Fitting a nanobody to an OmpA family protein

How do you grip a surface where charged groups, greasy side chains and bare backbone lie side by side? Covering hydrophobic atoms is usually favorable, but a polar group that gives up its water needs a new partner. That was the problem posed by a stretch of strand and its neighboring loops on our target, an OmpA family protein from Cytophagales, possibly just one domain of it.

The target: MVRILRDYPTVEILIGGHTDNQGDPALNLKLSEDRVNEVKKYLVSKGIDAKRLTTQGFGGTEPIASNDQEETRRFNRRVEFTITKK

The starting nanobody: EVQLVESGGGLVQAGESLRLSCAASGSISSLQVWGWYRQPPGKQREGVAAIFSDGTTNYAESVKGRFAISKANAKNTVYLQMNSLRPEDTAVYYCKVFEGFIAYWGQGTQVTVSS

A model of the two together, with the target as the first chain:
Amino acid sequence: MVRILRDYPTVEILIGGHTDNQGDPALNLKLSEDRVNEVKKYLVSKGIDAKRLTTQGFGGTEPIASNDQEETRRFNRRVEFTITKK
Amino acid sequence: EVQLVESGGGLVQAGESLRLSCAASGSISSLQVWGWYRQPPGKQREGVAAIFSDGTTNYAESVKGRFAISKANAKNTVYLQMNSLRPEDTAVYYCKVFEGFIAYWGQGTQVTVSS
Repeated sequence: MVRILRDYPTVEILIGGHTDNQGDPALNLKLSEDRVNEVKKYLVSKGIDAKRLTTQGFGGTEPIASNDQEETRRFNRRVEFTITKK
Repeated sequence: EVQLVESGGGLVQAGESLRLSCAASGSISSLQVWGWYRQPPGKQREGVAAIFSDGTTNYAESVKGRFAISKANAKNTVYLQMNSLRPEDTAVYYCKVFEGFIAYWGQGTQVTVSS
């Protein structure tokens, strides 16, 4: 991700945090928010302008795989980067 | 860079079928996950179907048995076959590719199912 942001200096991104649906939804929202804030801190430490980086936690509300089995549920525990401006 | 172009939305009657297509431009690695999401009127966006690079598929419970996701690797295209459509399937449908931790989204295509 750092290389892409350096190679394309006008790009802005949303850093989206996601969990599976296990446990307390409110805790999962906070966990997902905390995780992406740490990712943003890392990118800023690598010289990326903080104004290019937006963070949002989604908790478990946007699954990309079934939450019914650990084999597929683990894919929901993820960070997504979405390009918001080119 | 990947761009996604969705097509196949429209107005249909309950019980009818539609096929959505999502074509990707650009180079995509073999490790991508494709998904379809929808946003019903006044509701949060929800996952509908996903297909992984190994061909494994996943569906929301509300669409199991009615919808089918498939991928044409030679065309960099994913499809959503929607059968036995219901008014509650009315939504804007979005294609998404998740690759190398980057999510690429399509513009959305409206699907409206009348009773």

None of these binders was ever made or assayed, so every structure and outcome you will meet is a prediction. Numbering runs sequentially along each chain, without an antibody scheme. A script chose the mutations and applied them to the best design so far, the parent. The starting design had no reliably modelled placement on the target.

Trial 1. We began in CDR2, with F to H at position 52, G to D at 55 and N to H at 58. The modelled interface improved greatly, and this became the parent. H52 hydrogen-bonded to the backbone of target I64, which a phenyl ring cannot do, and H58 lay against target P63, A65 and S66. D55 found no lasting partner. The histidines plausibly anchored the binder on this loop, though no mutation was isolated.

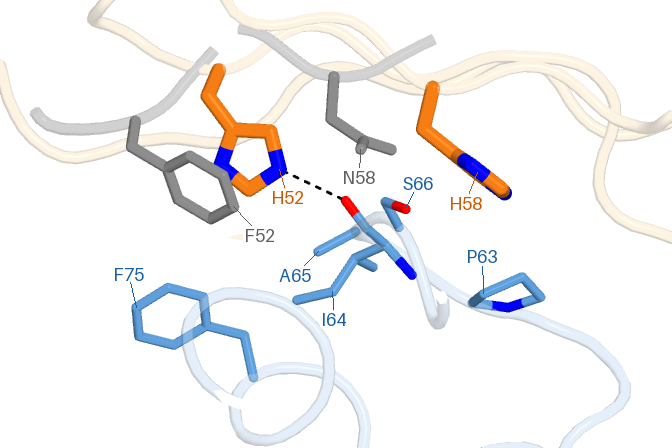
F to H at 52 and N to H at 58 near target P63 through S66, with old side chains gray, new ones orange and target residues blue. Throughout, dashed lines are the polar contacts of just the one model drawn; some don't hold up in repeat predictions, and the text doesn't count them.

Trial 2. In CDR3, F to L at position 98 and E to Q at 99 brought a predicted gain, and both were kept. F98 had touched target I64, R78 and E80; the smaller leucine touched only E80. Neither residue at 99 made a persistent contact. Leucine may have fitted more easily, or removing a negative charge may have helped near an acidic strand.

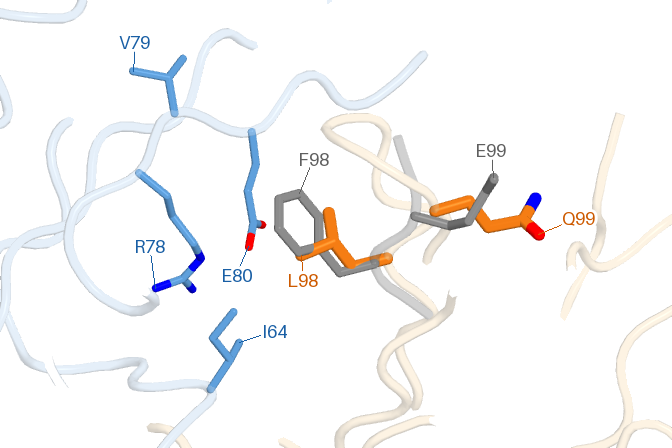
F to L at 98 and E to Q at 99, with target I64, R78 and E80.

Trial 3. Next came K to Y at position 96, L to K at 98 and A to T at 103, all in CDR3. The design ranked far lower and could not be placed reliably. In the parent, all three residues met target E80: K96 through a salt bridge, despite the like charge of target R78 nearby, and the others through packing. A103 also made a backbone hydrogen bond with target F81. A lysine at 98 evidently did not make up for disturbing this cluster.

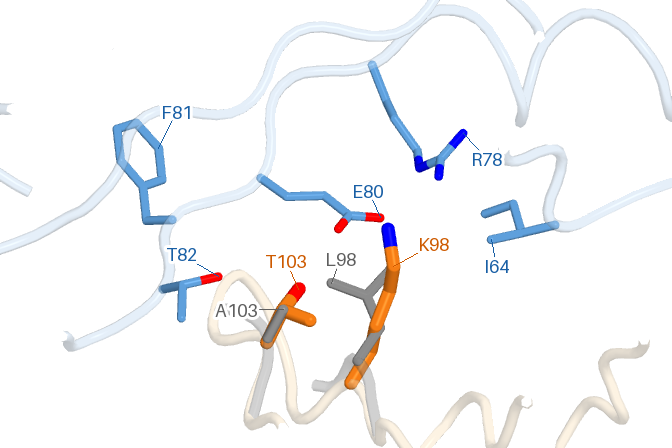
L to K at 98 and A to T at 103, overlaid on the parent's pose near target R78, E80 and F81.

Trial 4. With L to V at position 98 and F to W at 101, also in CDR3, the modelled interface deteriorated sharply. The shorter valine only grazed target E80. Tryptophan kept both the backbone hydrogen bond and the packing with target F81, so its extra bulk bought no new partner.

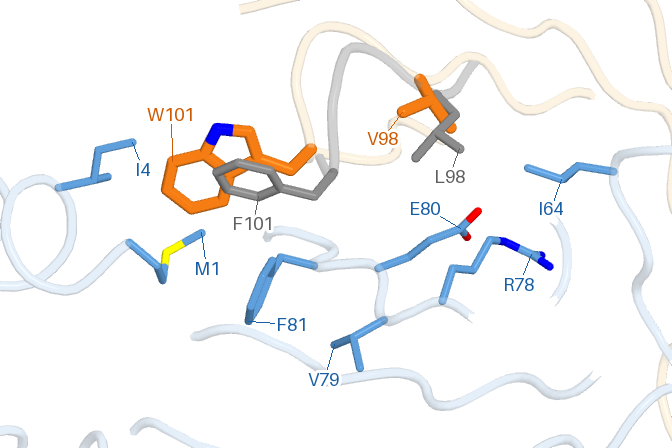
L to V at 98 and F to W at 101, with target E80 and F81.

Trial 5. L to F at position 98, with Y to E at 104 at the end of CDR3, gave a predicted loss. Phenylalanine regained its contacts with target I64 and R78, and E104 brushed target I83, where tyrosine had made no stable contact. Touching more residues was not enough, and a charge beside a hydrophobic side chain may have been costly.

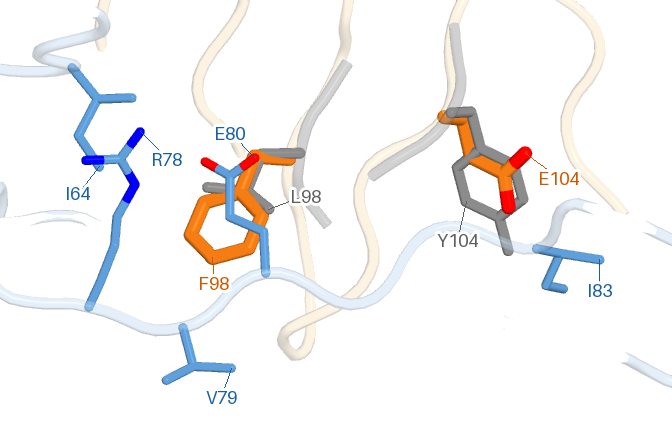
L to F at 98 and Y to E at 104, with target I64, R78, E80 and I83.

Trial 6. A to E at position 50 in CDR2, L to Y at 98 and F to V at 101 ranked far lower, leaving the binding mode uncertain. A50 had rested against target I64, an awkward neighbor for a carboxylate. The parent's contacts with target E80 and F81 were disturbed too, so the blame cannot be assigned.

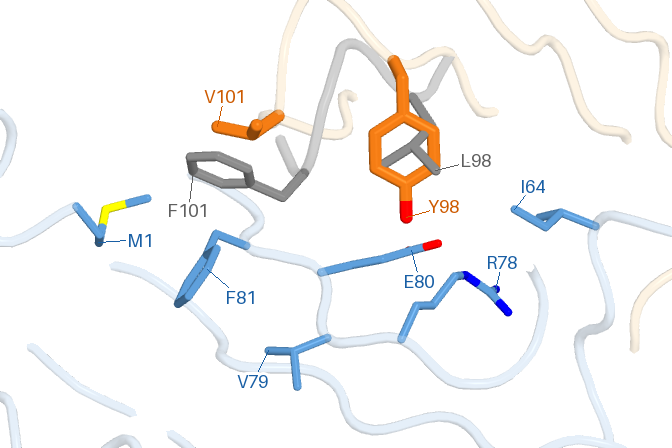
L to Y at 98 and F to V at 101, overlaid on the parent's pose near target I64, E80 and F81.

Trial 7. A large predicted loss followed K to P at position 96 and L to Y at 98. No dependable complex emerged. Proline removed the charge that had paired with target E80 and, lacking a backbone NH, may have distorted the base of CDR3.

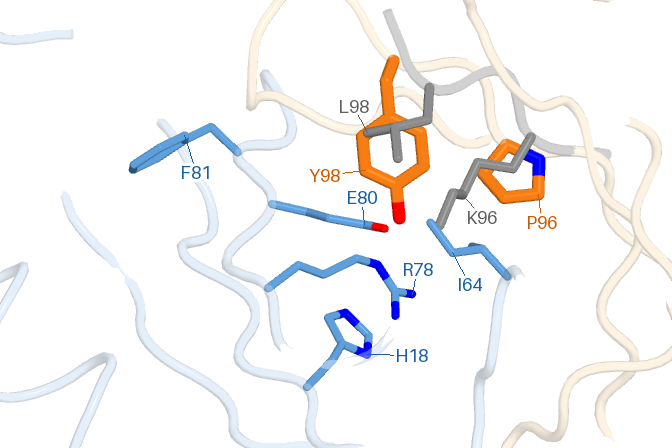
K to P at 96 and L to Y at 98, overlaid on the parent's pose near target R78 and E80.

Trial 8. We then had V to M at position 33 in CDR1, L to V at 98 and I to Y at 102 in CDR3. This ranked far lower, with no trustworthy placement. V33 had only skimmed target I64, and I102 target M1, I4 and F81. Larger residues might have crowded those spots, but valine at 98 had already appeared in one poor design.

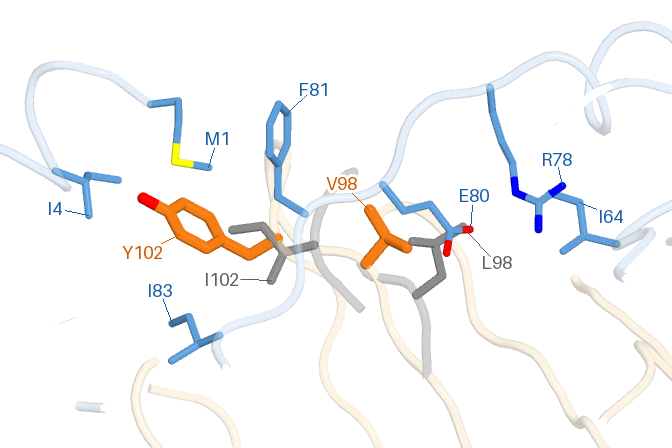
L to V at 98 and I to Y at 102, with target M1, I4, E80 and F81.

Trial 9. L to I at position 98 and I to A at 102 looked conservative, and the modelled interface deteriorated badly, losing its defined arrangement. Isoleucine branches closer to the backbone than leucine, which may have spoiled the fit against target E80. Alanine, meanwhile, offered less to the hydrophobic patch around target M1.

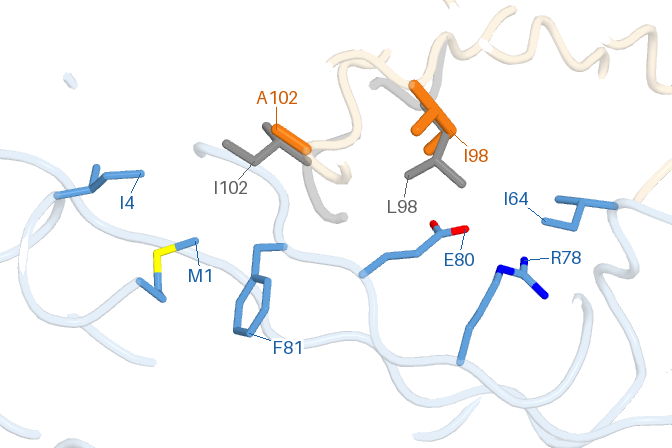
L to I at 98 and I to A at 102, overlaid on the parent's pose near target M1, I4, E80 and F81.

Trial 10. A to V at position 50, H to M at 58 and A to W at 103 produced a heavy predicted loss. The binder had no convincing position. Both flanks of the interface had changed: residues 50 and 58 had faced target P63 through S66, while A103 had sat close against the strand, where tryptophan may have lacked room.

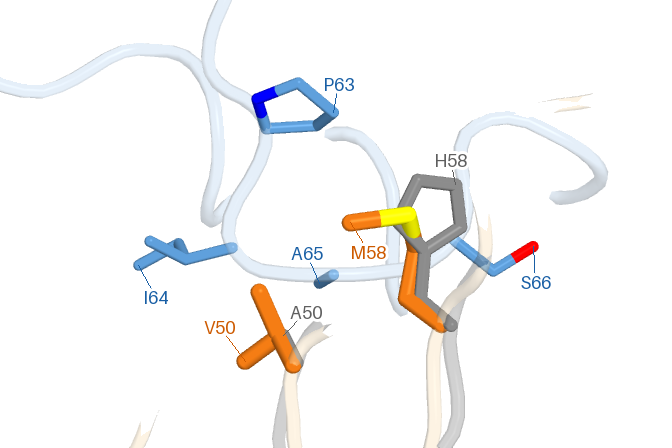
A to V at 50 and H to M at 58, with target P63, I64, A65 and S66.

Trial 11. The design with L to R at position 98 and F to Y at 101 ranked lower. Arginine kept the packing on target E80 and added a salt bridge, but also came close to positively charged target R78. Tyrosine preserved the contacts with target F81. Repulsion and the cost of shedding water may have outweighed the new ion pair.

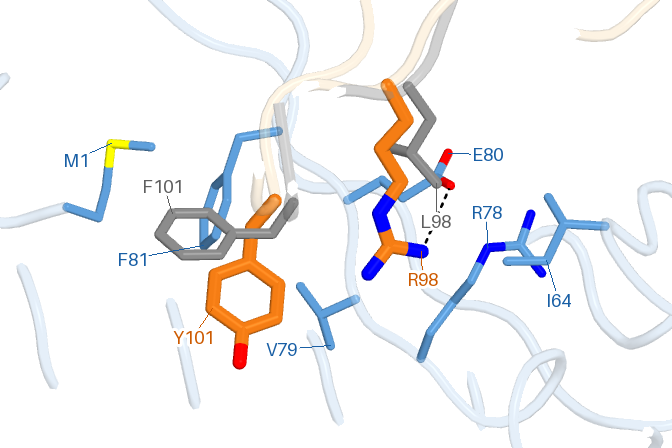
L to R at 98 and F to Y at 101, with target R78, E80 and F81.

Trial 12. With A to T at position 50 and F to S at 101, the modelled interface improved, giving a new parent. Threonine still lay against target I64 and added a hydrogen bond to its backbone. Serine retained the backbone bond and packing with target F81, so those needed no ring. Binder L98 now reached I64 too. The threonine hydroxyl is an attractive explanation, though serine may share the credit.

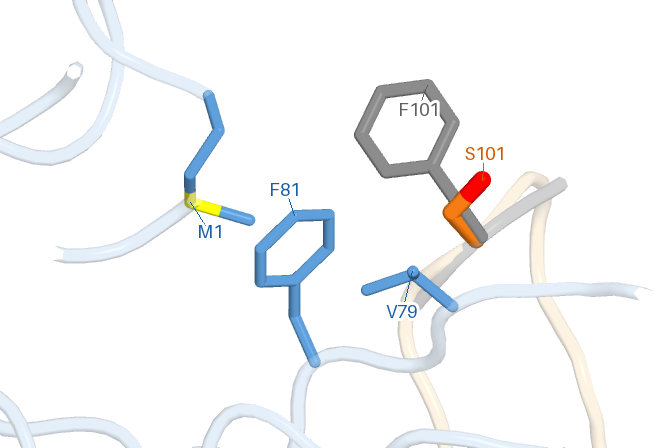
F to S at 101, with target M1, V79 and F81.

Trial 13. T to V at position 50 and K to R at 96 caused a large predicted loss. Valine, shaped like threonine but without its hydroxyl, kept the packing on target I64 and lost the hydrogen bond. Arginine kept the salt bridge to target E80, still near R78. Three other contacts vanished: binder H58 with S66, L98 with I64, and A103 with E80. Either mutation could have shifted the fit.

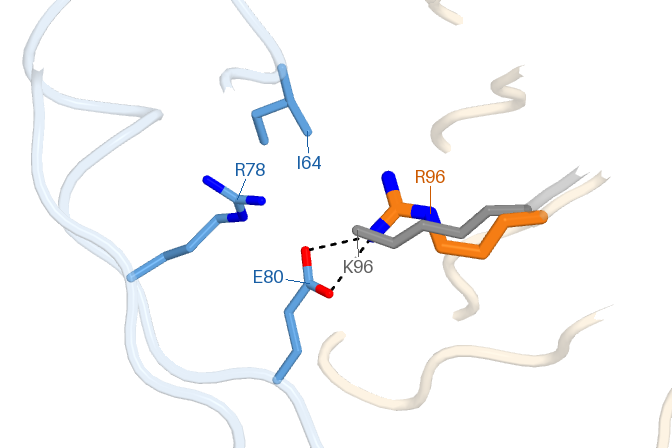
K to R at 96, with target I64, R78 and E80.

Trial 14. V to N at position 33, L to P at 98 and I to M at 102 ranked far lower, and the docking became unclear. L98 had spanned target I64 and E80; proline probably could not, and may have bent CDR3. The light contact of V33 with I64 and that of I102 with target M1 were also at stake.

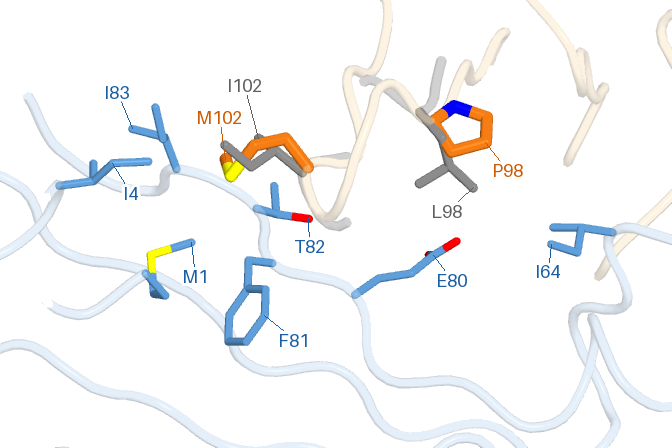
L to P at 98 and I to M at 102, with target M1, I64, E80 and F81.

Trial 15. After H to Y at position 58 and A to L at 103, the modelled interface deteriorated severely, with no reliable placement. H58 had lain against target A65 and S66, and A103 against E80 while bonding to the F81 backbone. Both replacements were larger, so crowding is a reasonable guess.

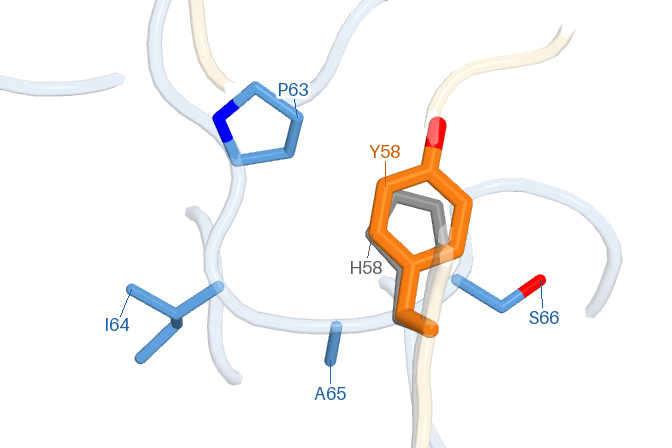
H to Y at 58, overlaid on the parent's pose near target P63 through S66.

Trial 16. V to T at position 33 and A to Y at 103 brought a steep predicted loss and no settled complex. The first mutation added polarity where valine had just reached target I64. The second put a ring where a methyl group had met target E80, plausibly pushing the two backbones apart.

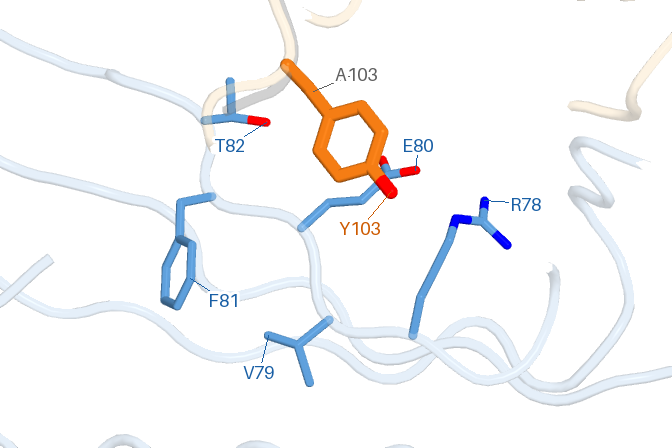
A to Y at 103, overlaid on the parent's pose near target R78 through T82.

Trial 17. The combination of L to W at position 98 and S to F at 101 ranked far lower. Tryptophan added target R78 to the contacts with I64 and E80, phenylalanine kept both interactions with target F81, and binder G47 gained a backbone hydrogen bond with target T61. These contacts do not explain the loss.

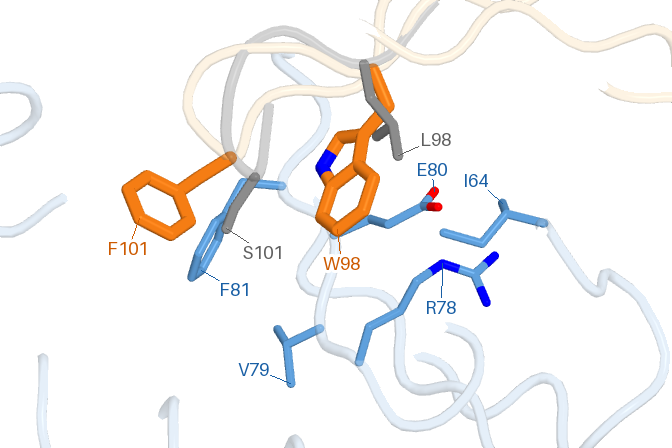
L to W at 98 and S to F at 101, with target I64, R78, E80 and F81.

Trial 18. H to V at position 52 and I to M at 102 left the ranking essentially unchanged, and the parent stayed. Valine gave up the hydrogen bond to target I64, while methionine traded target M1 for F81 and I83. In the framework, binder Y37 and G47 gained hydrogen bonds to the backbone of target P63 and T61, respectively. Gains and losses may have balanced.

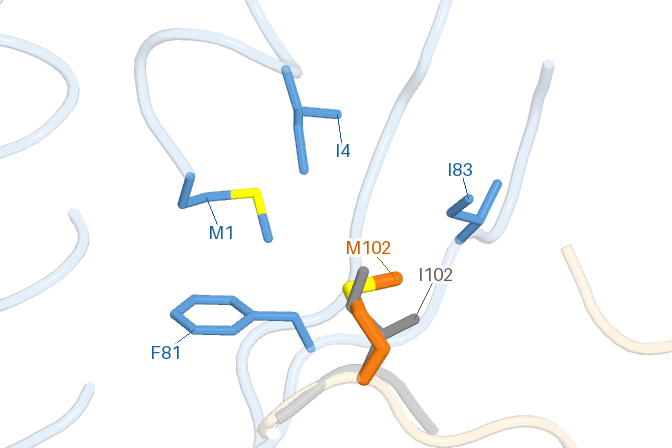
I to M at 102, with target M1, I4, F81 and I83.

The best design overall was that of trial 12, carrying the mutations of trials 1, 2 and 12. It ranked far above the start, with a confidently predicted interface.

Its sequence: EVQLVESGGGLVQAGESLRLSCAASGSISSLQVWGWYRQPPGKQREGVATIHSDDTTHYAESVKGRFAISKANAKNTVYLQMNSLRPEDTAVYYCKVLQGSIAYWGQGTQVTVSS

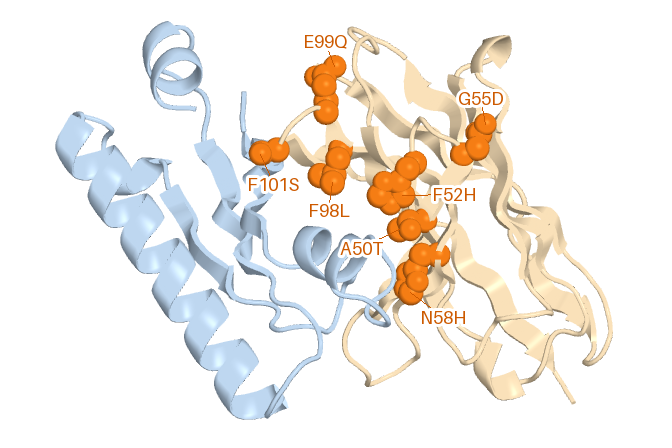
The whole final complex, with the target pale blue, the binder pale orange and side chains that differ from the start as orange spheres.

So what does this target want? The predictions favored a two-part grip. On the target loop from I64 to S66, they favored modestly sized polar residues in CDR2: T50 and H52 bonding to the I64 backbone, and H58 resting alongside. H52 could be replaced without a net loss when other contacts appeared.

On the target strand, they favored K96 pairing with E80, L98 spanning E80 and I64, and backbone bonds to F81 from positions 101 and 103. Serine sufficed at 101, and alanine was favored at 103. Position 102 suited a medium hydrophobic side chain, isoleucine or perhaps methionine. The framework contributed as well, with salt bridges from binder E1 to target K86 and from R45 to E62, against which binder Y37 also lay.

The predictions argued against enlarging A103, replacing K96 or H58, or exchanging L98 for anything aromatic, beta-branched, positively charged or proline. Every mutation came with others, so these remain inferences. Overall, they favored compact side chains that satisfied the target's backbone over bulky ones that merely touched more of it.